Substitutions in a minibinder against a ubiquitin-like protease domain protein

The target was the ubiquitin-like protease family profile domain-containing protein of Parnassius mnemosyne.

Target sequence: MDTLDVQQHLKKIHPSLENNVYAANRLPMYTHVPTYIICNLDTDDKPGSHWVALYIDTNDVGQYFDSYGLSPVRYHLEFLKRNCKRWNWNVDRIQNEWTSVCGEYCLMYLLYKFQGCSIHSFTSIFTRNTLYNDILVDEMFRSYFIDNK

Starting minibinder sequence: MTLREALKKIIKILKYKGIVPKRKYWYDGDGKLLSESVSPDYKKEKAEAVEFMSEGSLIVLLKIIIKVYKKK

All structures and effects described here were computational predictions, and none was measured in a laboratory.

The first variant changed two binder loop residues, Tyr16 to Glu and Gly29 to Trp. Tyr16 had rested on target Thr127, and Gly29 had shared a backbone hydrogen bond with target Lys85. The pair was predicted to destabilize the complex severely, and the starting design remained the parent sequence. No reliable binding mode emerged. Tryptophan may have distorted a loop suited to glycine, although the loss of the tyrosine could also have been responsible.

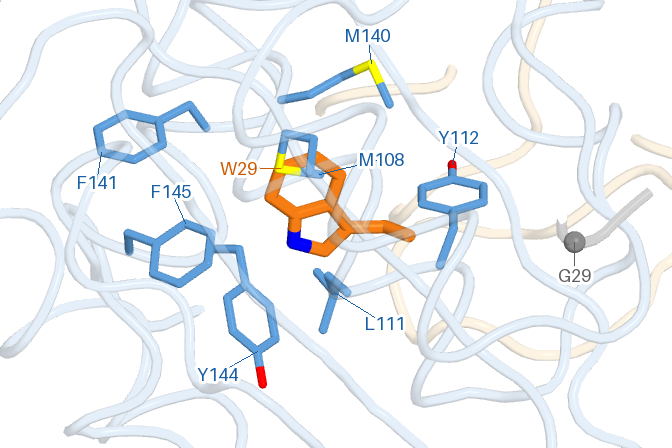
Gly29 to Trp, overlaid on the parent pose near target Met108, Tyr112 and Met140, with the old side chain gray, the new one orange and target residues blue. Throughout, dashed lines are the polar contacts of just the one model drawn; the text follows the consensus of the predictions, so the two can differ.

The next variant combined Ile19 to Leu, in a loop, with Phe52 to Leu, in helix 2. Ile19 had only grazed target Ser124, Phe126 and Thr127, whereas Phe52 had lain against target Tyr112, Gln115 and Cys117. Predicted binding was far weaker, and both were discarded. The binder could not be placed with confidence, possibly because leucine covered less of that surface than the aromatic ring had.

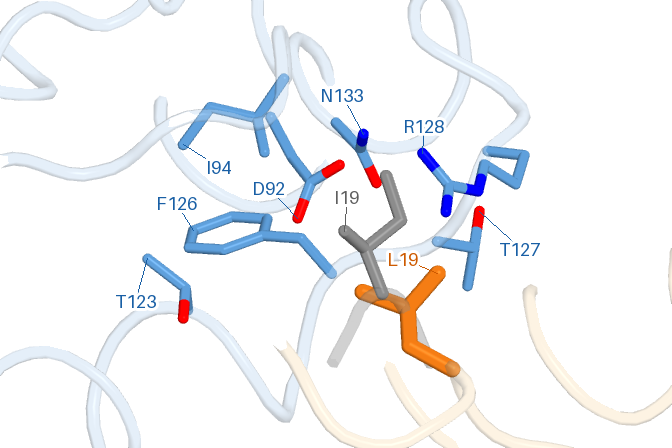
Ile19 to Leu, with target Asp92, Phe126 and Thr127.

Val20 to Met was paired with Lys24 to Ile. Val20, in a loop, had brushed target Asp92, while Lys24, in strand 1, had packed against and hydrogen bonded to target His120. This variant was expected to be a much weaker binder and was dropped. Its position on the target was uncertain, so the loss of the lysine hydrogen bond was only one possible cause.

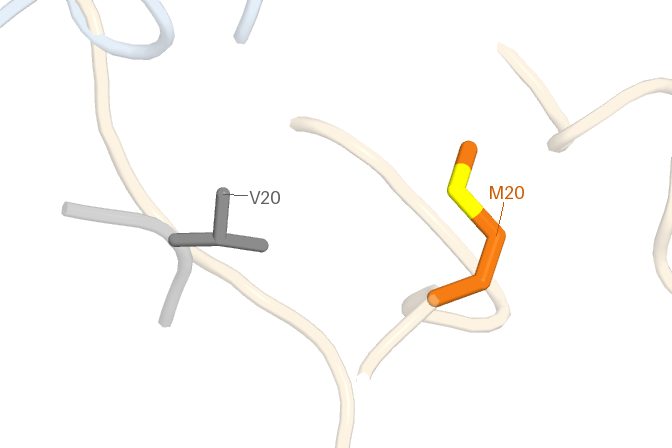
Val20 to Met, overlaid on the parent pose, with no target residue near enough to draw.

Trp26 to Tyr altered a strand 1 residue that had covered target Val61, Arg86, Trp87 and Asn88. The substitution was predicted to be harmless, but offered no advantage and was not kept. Of that patch, tyrosine reached only Asn88. Binder Ala47 gained contacts with target Gly116, Cys117 and Ser121, which may have offset the smaller ring and packing lost elsewhere.

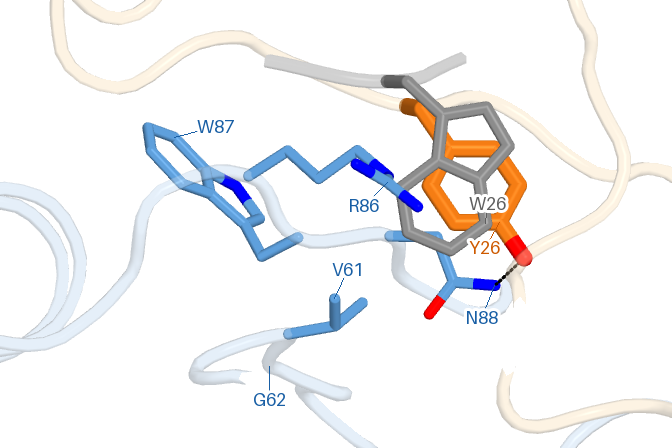
Trp26 to Tyr, with target Val61, Arg86, Trp87 and Asn88.

Lys24 to Phe replaced the strand 1 lysine that had bonded to target His120. It was predicted to be very harmful, and the lysine stayed. No dependable complex was obtained. A rigid ring without a hydrogen bond donor may have fitted poorly where the flexible lysine had been.

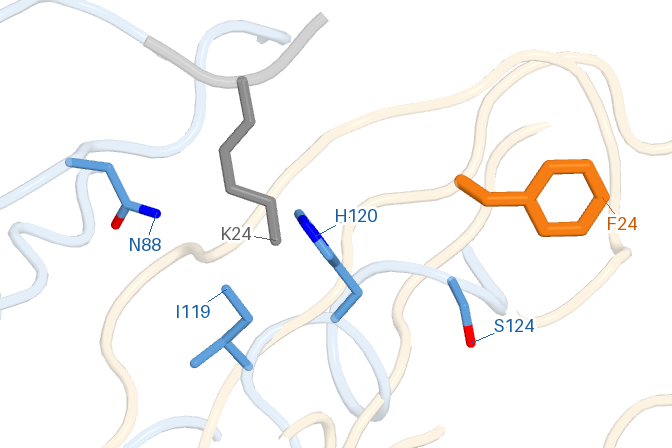
Lys24 to Phe, overlaid on the parent pose near target Asn88, Ile119 and His120.

Val20 to Tyr enlarged the loop residue that had lain at the edge of target Asp92. The variant was predicted to bind better and became the parent sequence. Tyr20 packed against target His120, and neighboring binder Ile19 gained backbone hydrogen bonds to target Thr123 and Ser124, although binder Tyr42 and Glu45 left His120. The longer side chain probably helped the loop settle on a surface that valine had hardly reached.

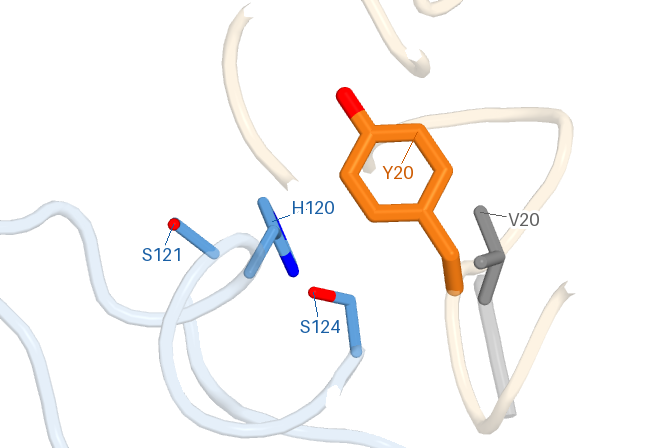
Val20 to Tyr, with target His120, Ser121 and Ser124.

On this background, Trp26 to His changed the strand 1 ring that had spanned target Val61 and Arg86 to Asn88. Predicted binding was much weaker, so tryptophan was retained. The model found no convincing placement. Since tyrosine had been tolerated earlier, histidine may have been too small or too polar for this patch.

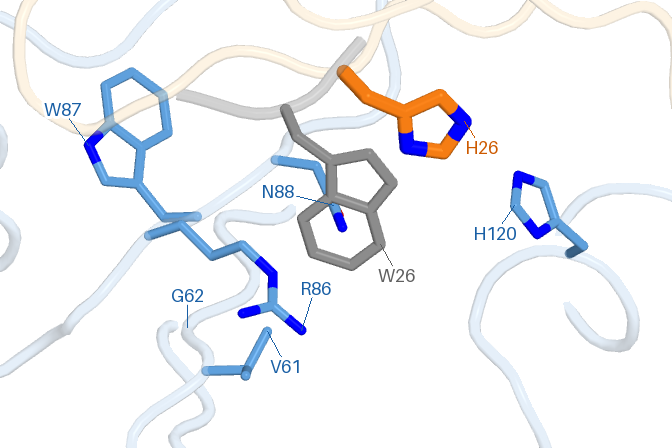
Trp26 to His, with target Val61, Arg86, Trp87 and Asn88.

Gly18 to Ile was made together with Glu45 to His. The loop glycine had skimmed target Ser124 and Phe126, and Glu45, in helix 2, had hydrogen bonded to target Ser118 and, through its backbone, Ser121. The combination was predicted to bind worse and was set aside. Ile18 made only marginal contacts, while His45 stayed against Ser121 without the hydrogen bonds. Either their loss or a stiffer loop could have accounted for the decline.

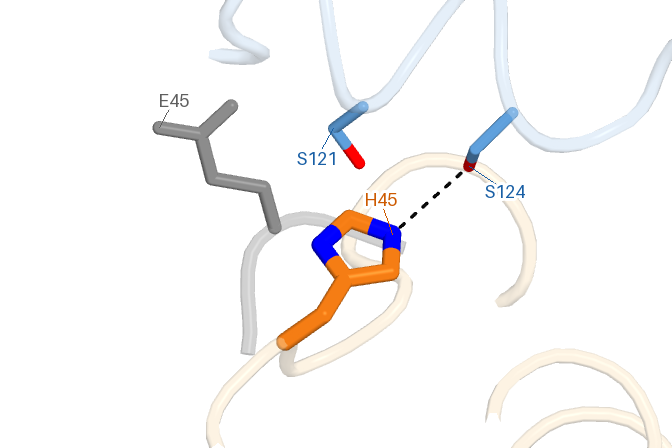
Glu45 to His, with the parent binder overlaid on the new pose beside target Ser121 and Ser124.

Two substitutions in helix 3 followed, Ser57 to His and Val68 to Leu. Ser57 had touched target Met140, and Val68 had touched target Tyr132. Together they were predicted to stabilize the complex, and both entered the parent sequence. His57 lay among target Met108, Tyr112 and Met140, hydrogen bonding to Tyr112 and the Met140 backbone, while Leu68 reached target Asn129 as well as Tyr132. A ring with polar nitrogens appeared well suited to a largely hydrophobic site that offered hydrogen bond partners, though the contribution of each substitution was not separated.

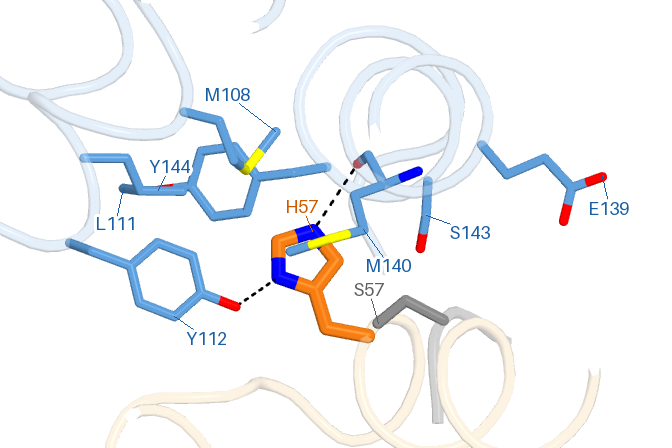
Ser57 to His, with target Met108, Tyr112, Met140 and Tyr144.

Gly18 to Gln was then combined with His57 to Ala. The glycine had been in faint contact with target Ser124, Phe126 and Thr127, and the histidine had occupied the site formed by target Met108, Tyr112 and Met140. The result was expected to be a weaker binder and was not carried forward. Gln18 formed a backbone hydrogen bond with target Arg128, but Ala57 kept only its packing against Met140. Emptying the histidine site was a plausible cause, although binder Tyr16 and Ile19 also lost contacts.

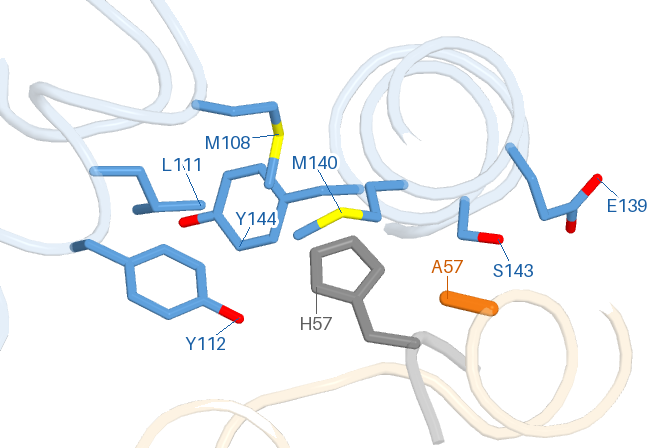
His57 to Ala, with target Met108, Tyr112 and Met140.

Another variant carried Gly18 to Ala and, in helix 3, Lys71 to Arg. Both original residues had been peripheral, the glycine near target Ser124, Phe126 and Thr127 and the lysine near target Tyr132. The pair was predicted to destabilize the complex strongly and was rejected. Ala18 packed against Ser124, Arg71 grazed target Asn129, and binder Ser54 lost its hydrogen bond to target Lys149. These modest changes did not explain so large an effect.

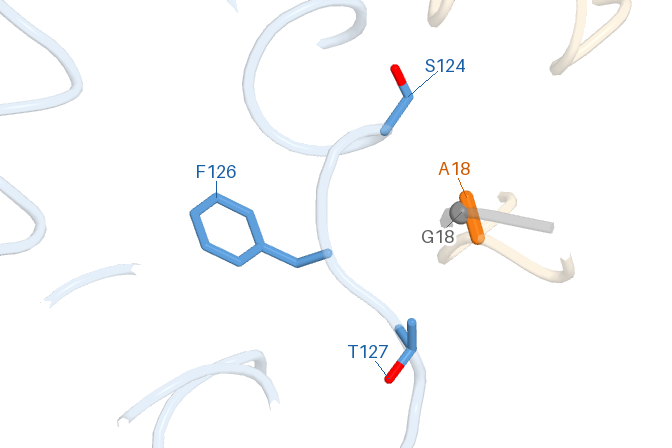
Gly18 to Ala, with target Ser124, Phe126 and Thr127.

Lys24 to Leu changed the strand 1 lysine, which in the current parent sequence lay against target His120. The variant was predicted to bind far worse and was not adopted. As with isoleucine and phenylalanine here, there was no trustworthy structure from which to read a cause.

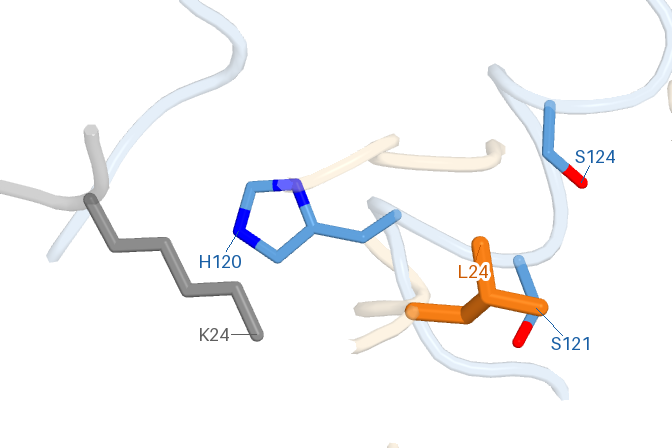
Lys24 to Leu, overlaid on the parent pose near target His120, Ser121 and Ser124.

Lys24 to Leu was next paired with Lys46 to Ser, in helix 2. Lys24 had leaned on target His120, while Lys46 had made no consistent contact. Predicted binding was stronger, and this variant became the parent sequence. Leu24 nestled among target Asn88, Asn90, Ile119 and His120, and Ser46 met target Ser124 with packing and a backbone hydrogen bond. The loop also shifted, bringing binder Tyr20 onto target Asp92 and Thr127. Because leucine alone had been predicted to be very harmful, its acceptance evidently depended on Ser46. Shortening that side chain may have let the binder seat differently, but Ser46 was never examined without Leu24.

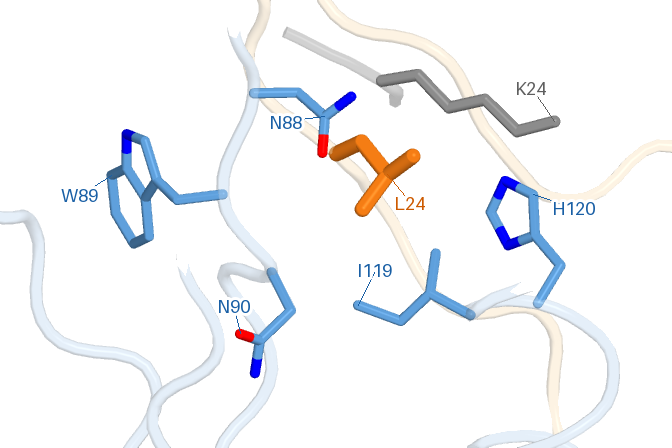
Lys24 to Leu, with target Asn88, Asn90, Ile119 and His120.

Ser37 to Glu, in strand 2, accompanied Ser54 to Thr, in a loop. Ser37 had scarcely reached target His120, and Ser54 had hydrogen bonded to the backbone of target Lys149. Predicted binding was essentially unchanged, and the parent sequence stood. Glu37 bonded to His120, while Thr54 preserved the backbone bond and packed against target Tyr144 and Lys149. Threonine's hydroxyl probably served as serine's had, and the added contacts brought no evident benefit.

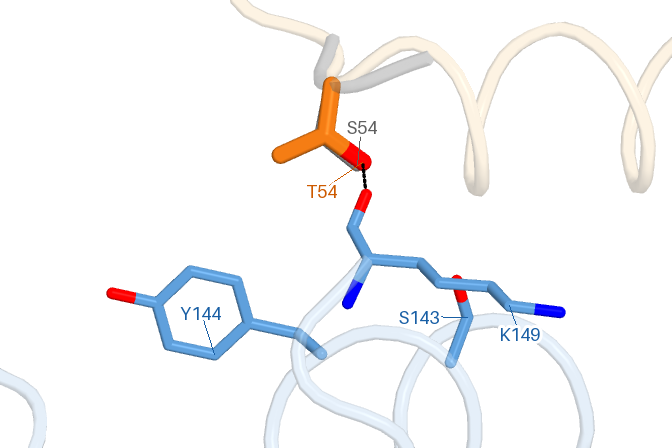
Ser54 to Thr, with target Ser143, Tyr144 and Lys149.

Ser54 to Leu was tried with Leu68 to Ile, replacing the loop partner of target Lys149 and a helix 3 residue resting on target Tyr132. The two were predicted to be highly harmful together, and neither was kept. Neither new side chain held a steady contact, and binder Glu45 lost its contacts with target His120 and Ser124. Removal of the hydroxyl at position 54, or a β-branched residue with less reach at position 68, may have loosened the interface.

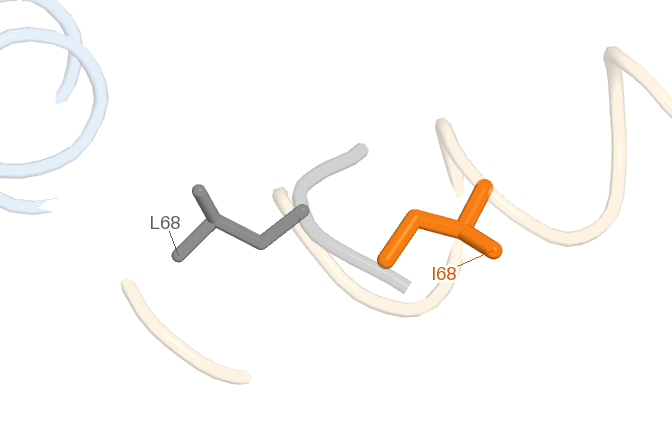
Leu68 to Ile, with the parent binder overlaid on the new pose and no target residue near enough to draw.

Ala49 to Ile, in helix 2, was combined with Ile64 to Val, in helix 3. Ala49 had sat against target Ser121, and Ile64 against target Ile135 and Leu136. This was expected to be a far weaker binder, and the parent sequence was retained. The complex could not be modelled reliably. Crowding at position 49 and reduced hydrophobic packing at position 64 were both possible explanations.

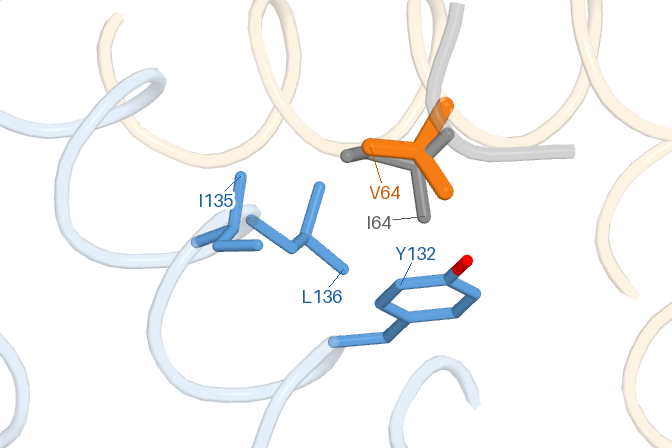
Ile64 to Val, overlaid on the parent pose near target Tyr132, Ile135 and Leu136.

Gly31 to Trp altered a loop residue that had lightly touched target Lys81 and Trp87. It was predicted to destabilize the complex greatly and was discarded. No well-defined arrangement was found, perhaps because the loop needed glycine's flexibility or lacked room for an indole ring.

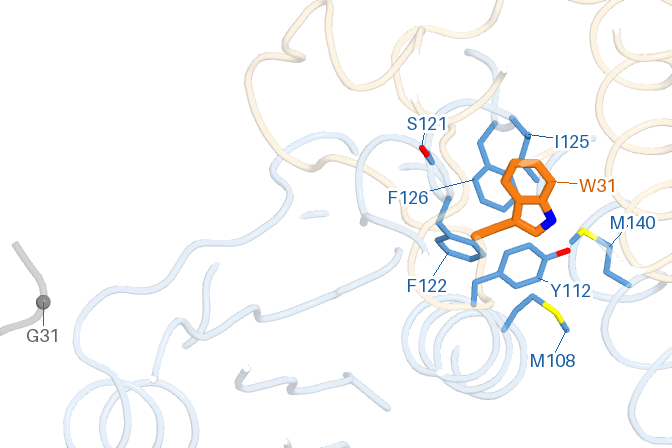
Gly31 to Trp, overlaid on the parent pose near target Tyr112, Phe122 and Ile125.

Val38 to Ile, in strand 2, came with Lys67 to Ile, in helix 3. Val38 had been at the margin of target His120, and Lys67 had lain along target Tyr132. The pair was predicted to be harmless but not helpful, and was left out. Both isoleucines reproduced the earlier contacts, suggesting that Tyr132 made use of the lysine's hydrocarbon chain more than its charge.

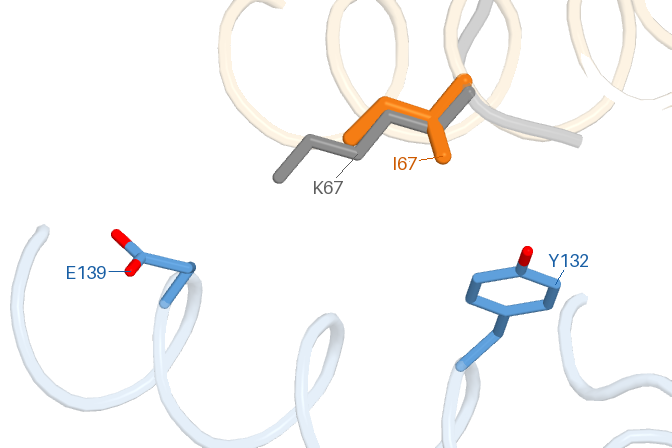
Lys67 to Ile, with target Tyr132 and Glu139.

Tyr20 to Phe was introduced with Leu24 to Ile. The loop tyrosine had contacted target Asp92, Thr127 and Arg128, and the strand 1 leucine had contacted target Asn88, Asn90, Ile119 and His120. The variant was predicted to bind much worse and did not replace the parent sequence. Phe20 retained only Thr127, Ile24 exchanged Ile119 for target Trp89, and binder Lys22 left Asp92. The tyrosine hydroxyl may have suited its polar surroundings, or leucine's shape may have been needed to reach Ile119.

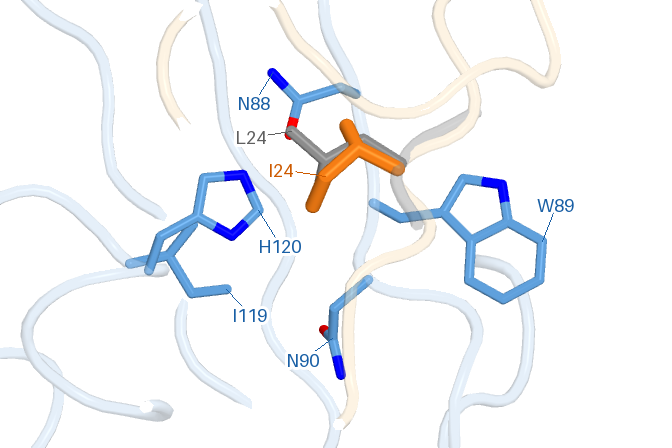
Leu24 to Ile, with target Asn88, Trp89, Asn90, Ile119 and His120.

The best design overall therefore carried Val20 to Tyr, Lys24 to Leu, Lys46 to Ser, Ser57 to His and Val68 to Leu. Its interface was modelled with confidence, and its predicted binding was far stronger than that of the starting design.

Final sequence: MTLREALKKIIKILKYKGIYPKRLYWYDGDGKLLSESVSPDYKKESAEAVEFMSEGHLIVLLKIIIKLYKKK

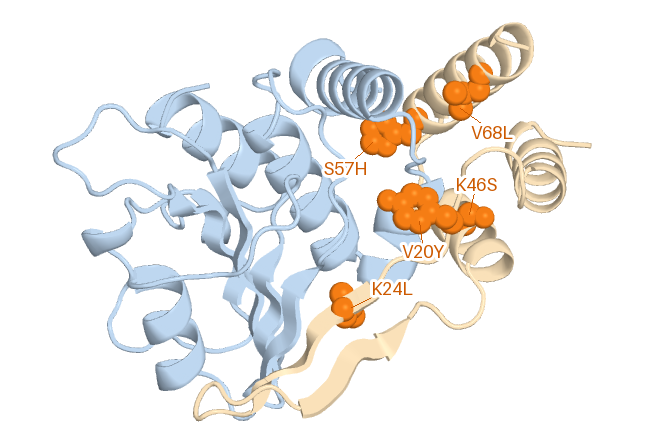
The whole final complex, with the target pale blue, the binder pale orange and side chains that differ from the start as orange spheres.

Taken together, the predictions favored a binder whose strand 1 and following loop paired, backbone to backbone, with target Lys85, Trp87, Trp89 and Val91. Along that strand, position 26 suited a large aromatic residue, tryptophan or tyrosine, and position 24 suited leucine directed at target Ile119 and His120, provided that serine occupied binder position 46. Tyrosine was favored at binder position 20, ultimately beside target Asp92, Thr127 and Arg128. On the helical side, the preferred design placed Phe52 and His57 against target Tyr112, with the histidine combining packing and hydrogen bonds near target Met108 and Met140. It also kept a small hydroxyl-bearing residue at position 54 and laid the aliphatic Leu61, Ile64 and Leu68 along target Tyr132, Ile135 and Leu136.

The predictions disfavored histidine at binder position 26, tryptophan in place of Gly31, and hydrophobic residues at position 24 while Lys46 remained. Replacing binder Gly18 or Gly29, enlarging Ala49, shrinking Phe52, His57 or Ile64, and removing the hydroxyl at position 20 or 54 also accompanied weaker predicted binding, as did isoleucine at position 24 or 68. Each of these was seen only alongside a second substitution, so their individual costs remained uncertain.